# Tuning an antibody Fv against a Streptomyces NERD domain-containing protein

The target was a NERD domain-containing protein from Streptomyces, possibly a single domain of it.

Target sequence: MRDTGDLSARRAGDAVRRKLIELEPNPLKRAIDRRRPKSDLWSWSSGLAGEQFTGKRLNRLRRHGWYVLHALQWPTGTDVDHLAIGPAGVFSINSKRHKDKKVWYGDRAITVNGRSTPHIAASLAEARRVSDLLSRRCGIAIPVRPVIAVIDAAKVTVKNANPPVLVVEAPEIGRLLSGLTPSLDRDLMTRVYEVARREETWLSPR

Starting Fv, with heavy chain (HC) and light chain (LC) each numbered sequentially: VH: QVQLQQPGAEVVKPGASVRLSCKASGYTFTNYFMNWVKQRPGQGLEWIGNIYAENGWTNHNEKFKSKATLTADTSSSTAYMQLSSLTSDDSAVYYCARDNSYKSFKYYWGQGTTLTVSS VL: DVQMTQSPASLSVSVGETVTITCRASENIFKFLAWYQQKQGKSPQLLVYAASKLAAGVPSRFSGSGSGTQYSLKINSLQSEDFGSYYCQHFLMPPFTFGSGTKLEIK

Folding the sequences together gives this model.
């Protein structure tokens, strides 16, 4: 996306869409391969749909005083699906599609059909990196809280009483975030947003 | 309440180094950046840099990057600025100031340390 | 880096008059600007933050305004205790540079 250094124009899934084009530049072949369950493009397309669903839910928060950014990309090529900045704080949000699977969140791990996942550690590490970046670029401490939006799971069970990572079914993410206790005033929300929306903020050296 | 304690004066010789201190109280030291500001006699304010006490991250005005080294000691809640290779141009008042936190809009200034570099 | 251009460098005015001090930023700073008053021999004191919000205990004769690259501090009905130096500072991103200052002298 060529948005003159302003990331607010990026749409949910833009980073994944660019990856799909990179994997298969031919648009007809890409469309066909995205429907083949064993293909790399099918796997990426499933992630794209999940990210877009969550993004639509998050976009609704904008009318309730939230700022939302999508498809934020590190220089390494990995991305942060969404950043939400609102009265309750700053959140790094990623979608995980676990169609027809049982998602269980215990004290140490999130499991999917009984298999342990790296979701907690990965989400905490990403939130830490985002927090480090924003704090340095804003020149003020900016905590970031990680959220996993679960898409199409058969069941999501959260047993952790004080979860370090918020886990929610994607249709409910707006309600979850809007229901959290306000802790951030509008000036700080705007300051974080104006820094985070700049493409140069996400470039490592500075 | 919030207090930033700075020594009133320091006198040093050209070519030496000095370490200026800013002892903080009345808040959680590791939750905030500490800023340093220079003011030469009869001159305006210059932002030198800041340090995040939690992890030691710094930002500098490029003008001061080789002159000033910022550190913090969390066990004593004290921020330090070391100024090296002192010249008469370094004679100034140096303030520490706590900036806004994520949850606070109050700006607190120390009283300043007057540094005199005398030959 | 954001550069702050402050004017005027000095003013000589009478008690009761209205003064306006301006700061121009080299790029949009989205109202992340503070105004300070500094009396001789004292630390700077916050007057205005977020371009227009008055700090606690600051008299209502002080007001800040502006957006984008241009900002102003206005002092209505100047009082004798208002003399001193005034500085703007931006808070968008480090370095948090100051304006060059305005010395306000009461005639």
């Amino acid at each position: 996306m060529r948005d003159t250094g302003d990331l607010s124009a990026r749409r949910a899934g833009d980073a994944v869409r660019r990856k799909l084009i990179e994997l298969e530049p031919n648009p007809l072949k890409r469309a066909i391969d995205r429907r083949r369950p064993k293909s790399d493009l099918w796997s990426w397309s499933s992630g794209l749909a999940g990210e877009q669903f969550t993004g639509k839910r998050l976009n609704r928060l904008r009318r309730h005083g939230w700022y939302v950014l999508h498809a934020l990309q590190w220089p390494t090529g990995t991305d942060v699906d969404h950043l939400a900045i609102g009265p309750a704080g700053v959140f790094s949000i990623n979608s995980k599609r676990h169609k027809d699977k049982k998602v269980w969140y215990g004290d140490r791990a999130i499991t999917v059909n009984g298999r342990s996942t790296p979701h907690i550690a990965a989400s905490l590490a990403e939130a830490r990196r985002v927090s480090d970046l924003l704090s340095r670029r804003c020149g003020i401490a900016i905590p970031v809280r990680p959220v996993i939006a679960v898409i199409d799971a058969a069941k999501v069970t959260v047993k952790n009483a004080n979860p370090p990572v918020l886990v929610v079914e994607a249709p409910e993410i707006g309600r979850l975030l809007s229901g959290l206790t306000p802790s951030l005033d509008r000036d700080l929300m705007t300051r974080v947003y104006e820094v985070a929306r700049r493409e140069e903020t996400w470039l490592s050296p500075r | 309440q919030v207090q930033l304690q700075q020594p009133g004066a320091e006198v040093v010789k050209p070519g030496a180094s000095v370490r200026l201190s800013c002892k903080a109280s009345g808040y959680t030291f590791t939750n905030y950046f500490m800023n340093w500001v220079k003011q030469r006699p009869g001159q305006g304010l210059e932002w030198i840099g800041n340090i995040y006490a939690e992890n030691g991250w710094t930002n500098h005005n490029e003008k001061f990057k080789s002159k000033a080294t910022l550190t913090a000691d969390t066990s004593s809640s004290t921020a330090y600025m070391q100024l090296s290779s002192l010249t008469s141009d370094d004679s100034a008042v140096y303030y520490c100031a706590r900036d806004n936190s994520y949850k606070s809009f109050k700006y607190y200034w120390g009283q300043g340390t007057t540094l005199t570099v005398s030959s | 880096d954001v550069q702050m251009t402050q004017s005027p460098a000095s003013l000589s005015v009478s008690v009761g008059e209205t003064v306006t001090i301006t700061c121009r930023a080299s790029e949009n700073i989205f109202k992340f600007l503070a105004w300070y008053q500094q009396k001789q021999g004292k630390s700077p004191q916050l007057l205005v933050y977020a371009a227009s919000k008055l700090a606690a205990g600051v008299p209502s004769r002080f007001s800040g305004s502006g957006s984008g690259t241009q900002y102003s501090l206005k002092i209505n009905s100047l009082q004798s205790e208002d003399f001193g130096s005034y500085y703007c500072q931006h808070f968008l991103m480090p370095p948090f540079t100051f304006g060059s200052g305005t010395k306000l002298e009461i005639k």

All structures here were computed, and every statement about binding rests on a prediction rather than a measurement.

## Around the target's helices

The first swap, LC L92N, was predicted to be a large impairment relative to the starting design. In CDR-L3, the leucine had only grazed target R137, C138, R191, E194, V195 and R198. With asparagine in its place, the Fv could no longer be positioned on the target with confidence. Leucine may have supported the loop's shape or sheltered nonpolar surface, jobs that a small polar amide does poorly, but there was no reliable structure in which to check this.

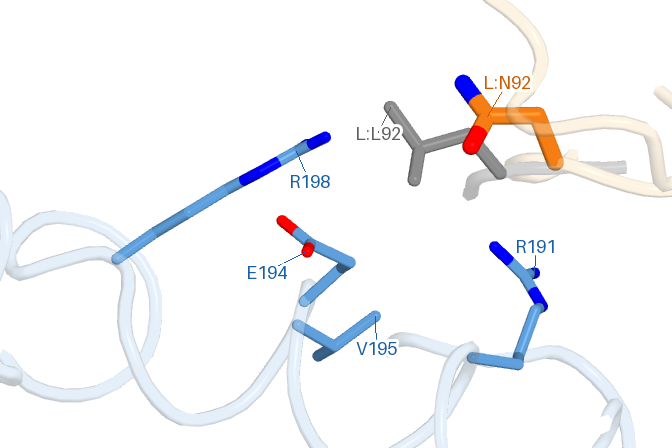
LC L92N near target R191, E194, V195 and R198, with the old side chain in gray, the new one in orange and target residues in blue. Dashes in these pictures mark polar contacts in a single prediction; the description keeps to bonds found in a majority of the models.

With HC W57N on the binder, predicted binding rose sharply over the starting design. The CDR-H2 tryptophan had rested against target D132, whereas asparagine made only glancing contact with D132 and R136. A bulky ring is a poor partner for a carboxylate that favors water, so a small polar residue plausibly suited this spot better. HC Y52 also settled against target S135. The gain came even though HC E54 approached the like-charged D132 and HC Y102 left target P143 and L184. This variant became the best design so far.

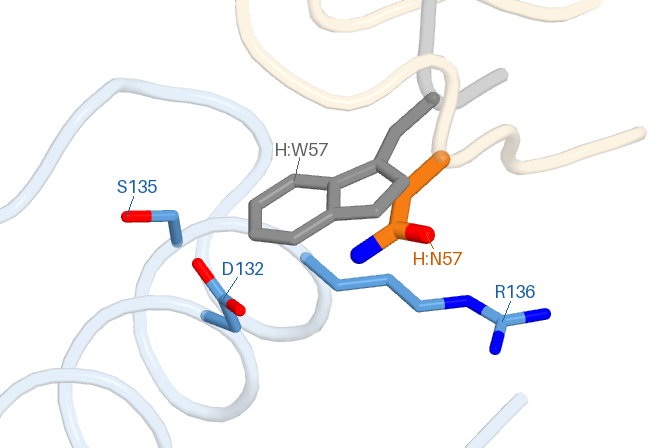
HC W57N beside target D132, S135 and R136.

Versus the best design so far, LC F32Y was predicted to bind worse. The CDR-L1 phenylalanine had packed against target D187 and R191. Tyrosine kept the packing on R191 and hydrogen-bonded to the backbone of both residues, yet the swap was not retained. Perhaps the longer side chain fitted awkwardly against the helix, costing more than its new bonds repaid.

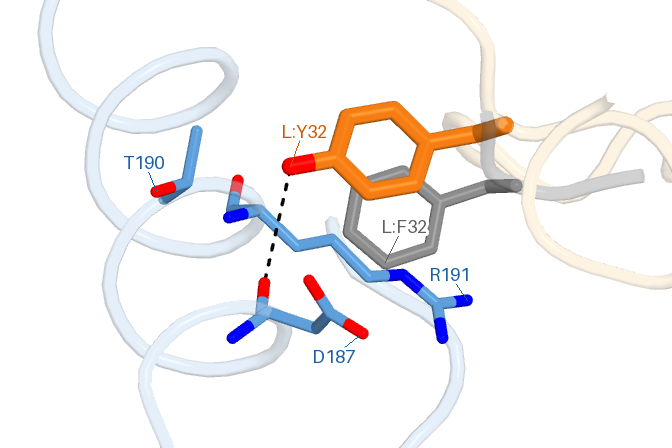
LC F32Y facing target D187, T190 and R191.

If tested, HC D99F would be expected to come out level with the best design so far. The aspartate in CDR-H3 had lain against target I140, seemingly an inviting partner for a hydrophobic ring, but phenylalanine found no lasting contact with the target. HC Y102 regained target P143 and L184 without any net benefit, and aspartate stayed.

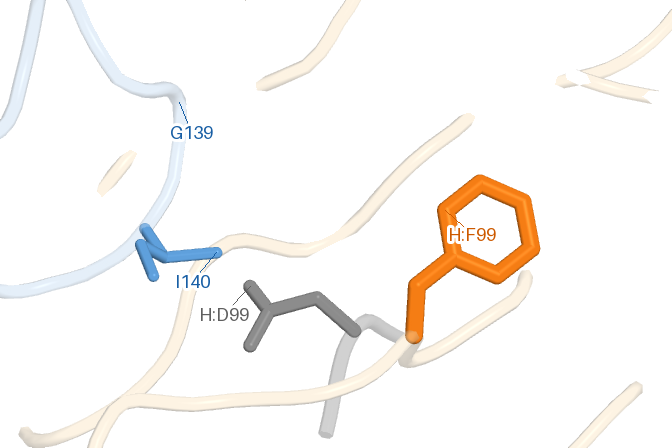
HC D99F near target G139 and I140.

## The light-chain loops

LC L92H was a probable impairment to predicted binding, and a large one. Where leucine had brushed target C138, R191, V195 and R198, histidine formed a hydrogen bond from its own backbone to R191. However, target R198 lost both its salt bridge with LC E27 and its packing against LC M93, and easing the repulsion between HC E54 and target D132 did not compensate. Both polar replacements had now fared badly, suggesting that leucine helped to organize its surroundings despite its light touch on the target. It was kept.

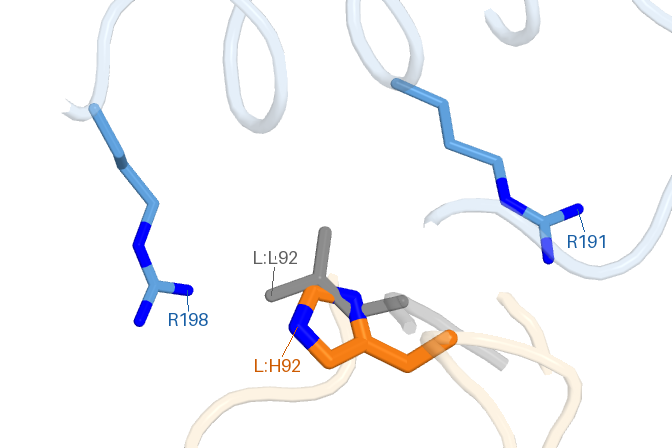
LC L92H beside target R191 and R198.

With LC F32Q, computed binding was flat against the best design so far. Glutamine gave up the ring's packing on target D187 for a hydrogen bond to that residue's backbone, and still lay against R191. Elsewhere, HC Y102 gained a hydrogen bond to the backbone of target V90 and packing on I142 and P143, while HC Y52 left target S135 and HC N55 lost a hydrogen bond to D132. The swap was not adopted, but it suggested that tyrosine's difficulty had been size or rigidity more than polarity.

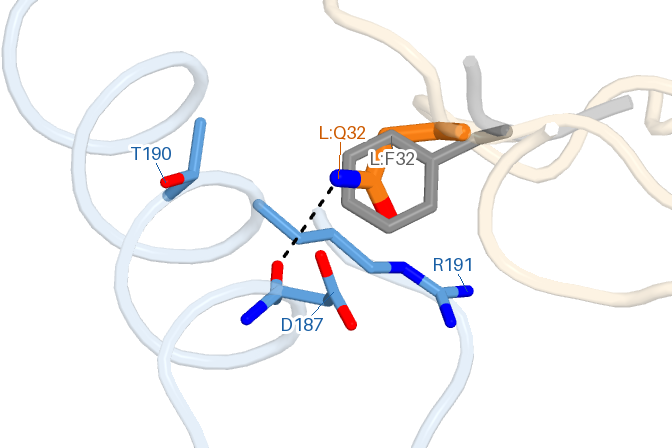
LC F32Q facing target D187, T190 and R191.

Compared with the best design so far, LC F96H was modelled as the weaker binder. Both rings packed on target G139 from CDR-L3. Histidine added a hydrogen bond to the backbone of target C138, and HC N50 formed one to the backbone of G139. Glycine leaves a flat patch that a nonpolar ring can cover well, and burying a polar imidazole there may have cost more in lost hydration than the bonds returned. Phenylalanine remained.

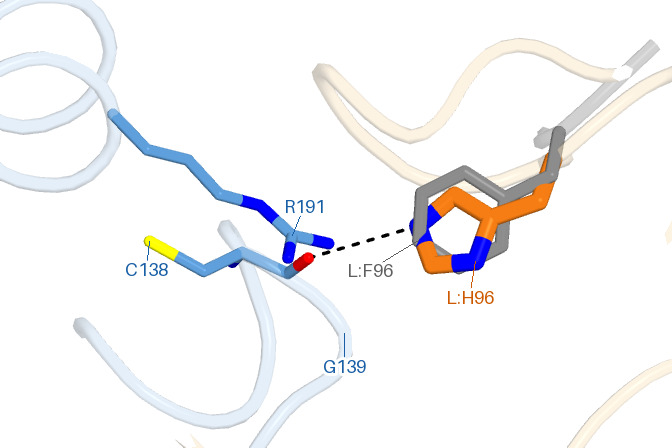
LC F96H near target C138, G139 and R191.

In a test, LC P94V should come out ahead of the best design so far, according to the prediction. The CDR-L3 proline had packed on target G139. Valine instead packed on target R137 and formed a backbone-to-backbone hydrogen bond with it. Proline has no amide hydrogen to donate and restricts the chain's shape, so its removal probably let the loop engage the end of this helix. HC Y102 also gained target L184, while HC Y52 lost S135. The swap was carried forward alongside HC W57N.

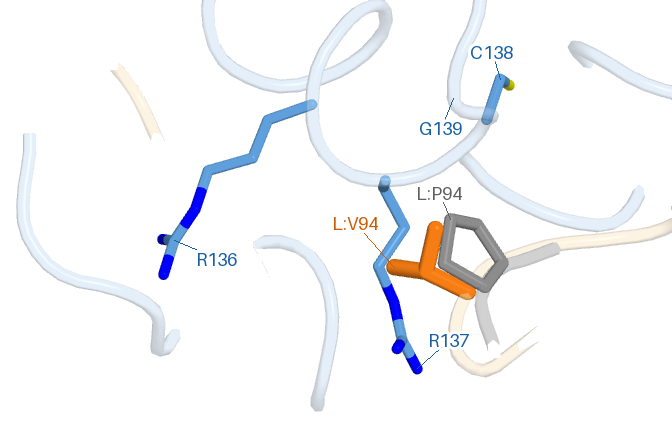
LC P94V beside target R136, R137, C138 and G139.

The predicted effect of LC F32L was a wash against this new best design. Leucine preserved the packing on target R191 but not on D187. HC K103 picked up contact with target S183, and the backbone of LC L92 lost a hydrogen bond to R191. Once again the position seemed not to need an aromatic ring, although nothing was gained and phenylalanine stayed.

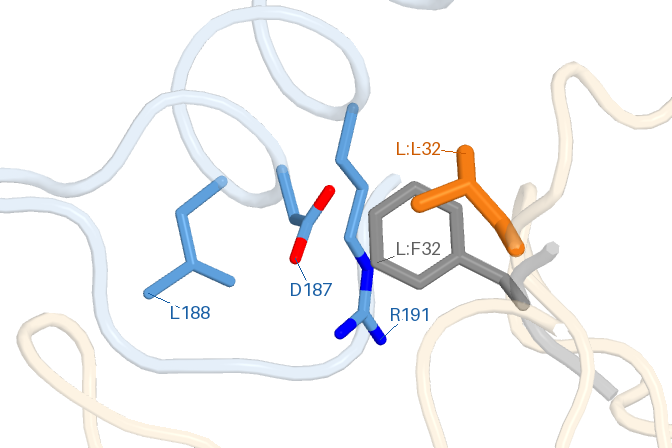
LC F32L near target D187, L188 and R191.

## Aromatic side chains in CDR-H1 and CDR-L3

With HC F33N on the binder, predicted binding fell far below that of the best design so far. The CDR-H1 phenylalanine had spread across target S135, R136, G139 and I140, where a helix runs into a loop. Asparagine only skimmed G139 and I140. HC N59 also lost its hydrogen bond to the backbone of target R136, while HC N50 gained one to the backbone of G139. The likeliest reading was that this patch needed a broad nonpolar cover, and the swap was discarded.

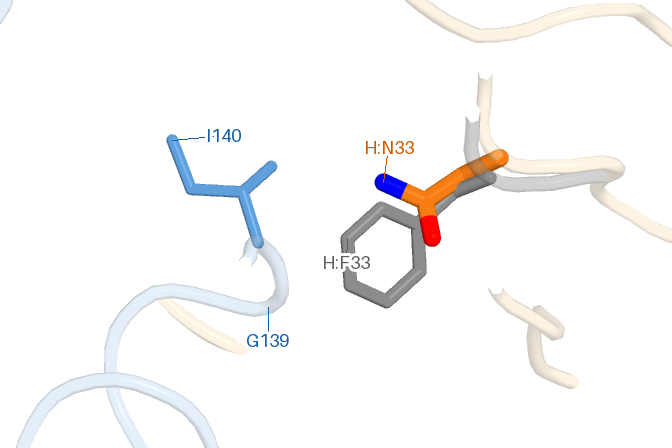
HC F33N near target G139 and I140, with the old binder laid onto the new pose.

Versus the best design so far, LC F91Y was predicted to bind better. This CDR-L3 residue already hydrogen-bonded to target R191 through its backbone. Tyrosine kept that bond and added packing against the arginine. An electron-rich ring suits arginine's flat, positively charged end, which may explain the gain. The same extra hydroxyl had been unfavorable at LC position 32, so its value apparently depended on local geometry. This swap joined HC W57N and LC P94V.

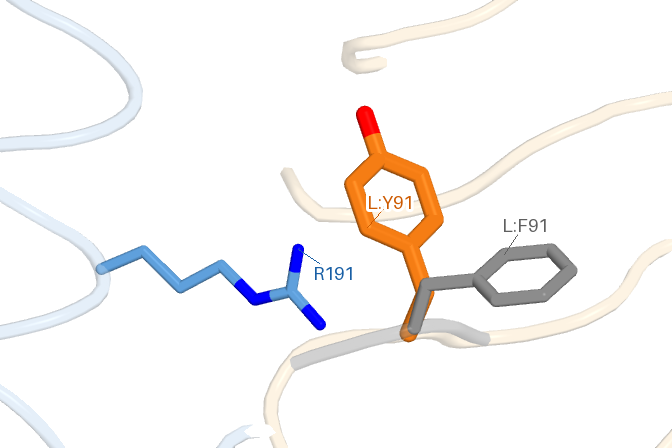
LC F91Y beside target R191.

## CDR-H3 and CDR-L1

If tested, HC K106S would be expected to fall behind the best design so far. Neither lysine nor serine at this CDR-H3 position held a steady contact with the target. Nearby, HC S104 gained a hydrogen bond to target R191 and HC Y102 lost its packing on L184. These changes did not clearly explain the decline, though an effect on loop shape was possible. Lysine was retained.

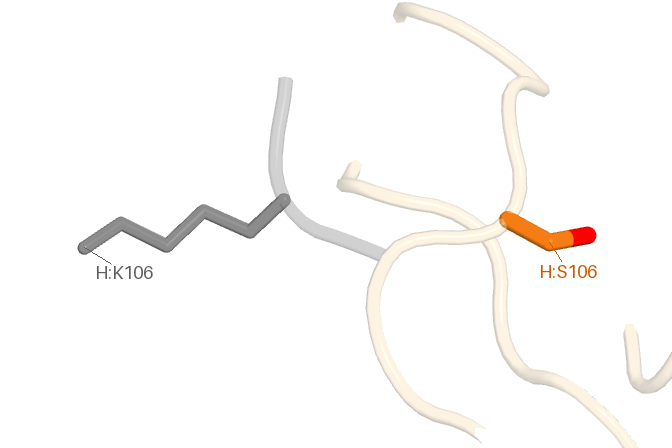
HC K106S, with the old binder laid onto the new pose and no target residue close enough to be drawn.

HC F105Y was a probable wash in predicted binding. The phenylalanine had packed on target D185 and L188 in the starting design, but by this stage it had no persistent contact, and tyrosine made none either. The added hydroxyl apparently had nothing on the target to engage, and the swap was set aside.

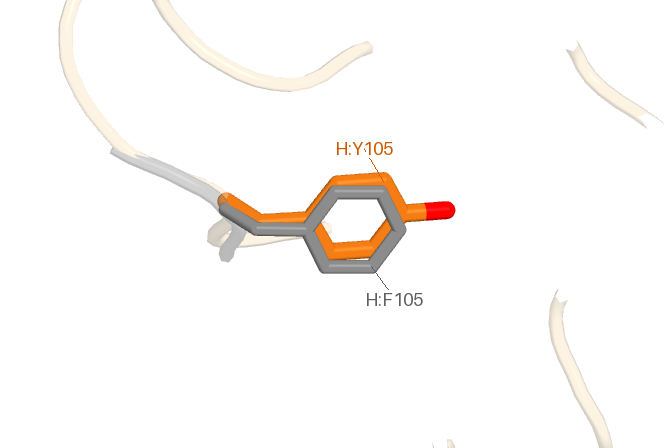
HC F105Y, with no target residue close enough to be drawn.

With LC F32A, modelled binding held steady against the best design so far. Phenylalanine had packed on target D187, T190 and R191, whereas alanine kept no stable contact. HC K103 reached target S183, LC K53 formed a salt bridge with D185, and HC E54 came close to the like-charged D132. The new favorable contacts may have offset the loss, or the ring may never have contributed much. Phenylalanine stayed, but of its replacements only the larger tyrosine had carried a penalty.

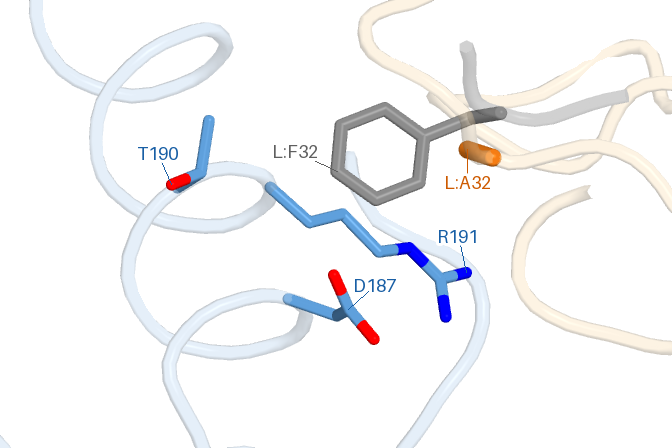
LC F32A facing target D187, T190 and R191.

Set against the best design so far, HC N100I was predicted to bind about equally well. Asparagine and isoleucine both made only faint contact with target I140 and R191. A hydrophobic side chain helps mainly when it is buried against a partner, and this one probably sat too far away. It was not kept.

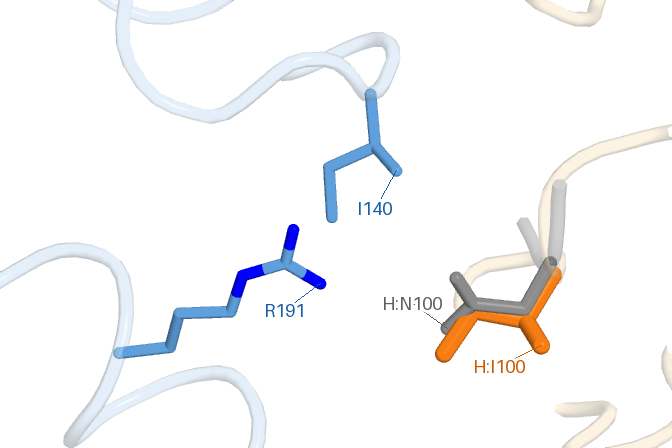
HC N100I near target I140 and R191.

On testing, HC Y102A would be expected to finish level with the best design so far. Tyrosine had packed on target P143, L184 and L188, while alanine merely brushed S183, L184, D185 and L188. The ring's contacts had come and gone in earlier variants without tracking the outcome, which suggested that they added little. Tyrosine was left in place.

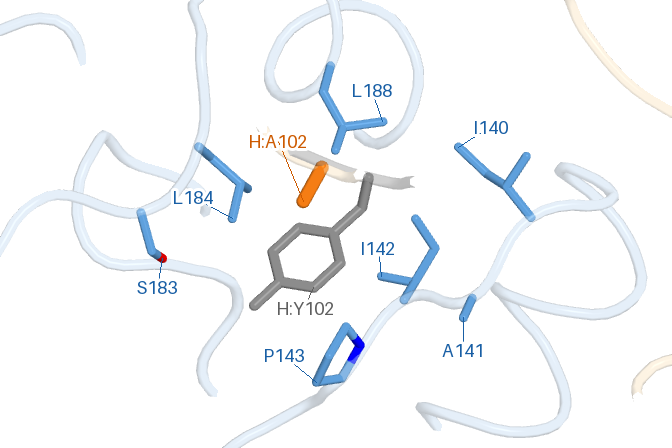
HC Y102A near target residues including I142, P143, L184 and L188.

## What this target wants

The best design overall combined HC W57N, LC P94V and LC F91Y. It had a confidently modelled interface and was predicted to bind far better than the starting Fv.

Final sequence: VH: QVQLQQPGAEVVKPGASVRLSCKASGYTFTNYFMNWVKQRPGQGLEWIGNIYAENGNTNHNEKFKSKATLTADTSSSTAYMQLSSLTSDDSAVYYCARDNSYKSFKYYWGQGTTLTVSS VL: DVQMTQSPASLSVSVGETVTITCRASENIFKFLAWYQQKQGKSPQLLVYAASKLAAGVPSRFSGSGSGTQYSLKINSLQSEDFGSYYCQHYLMVPFTFGSGTKLEIK

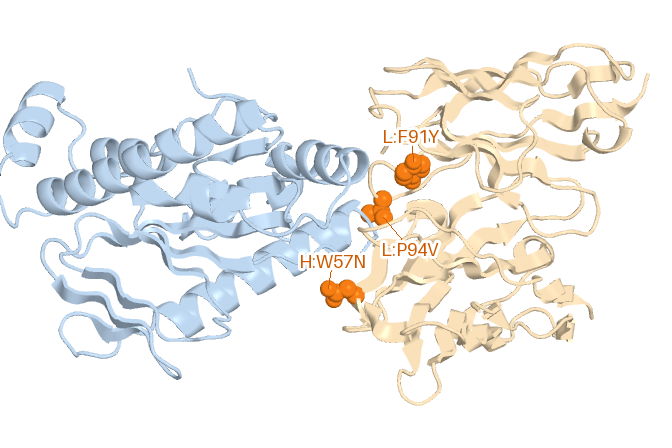
The final complex, with the target in pale blue, the binder in pale orange and the side chains that differ from the start as orange spheres.

The predictions favored nonpolar rings over the target's S135 to I140 stretch, supplied by HC F33 and LC F96. At its edge, they favored a small polar residue at HC position 57 beside target D132, and valine at LC position 94, whose backbone could bond to target R137.

On the other helix, target R191 was best served by tyrosine at LC position 91, with leucine retained next door at 92. Salt bridges from LC E27 to target R198 and from LC K53 to target D187 flanked this region, although neither binder residue was itself varied. LC position 32 tolerated several smaller side chains, and the swaps at HC positions 99, 100, 102 and 105 made little difference.

The predictions argued against polar replacements for HC F33, LC L92 and LC F96, against tyrosine at LC position 32, and against shortening HC K106 to serine. Above all, they gave no reason to pursue hydrogen bonds for their own sake, since several variants gained them and still lost predicted binding.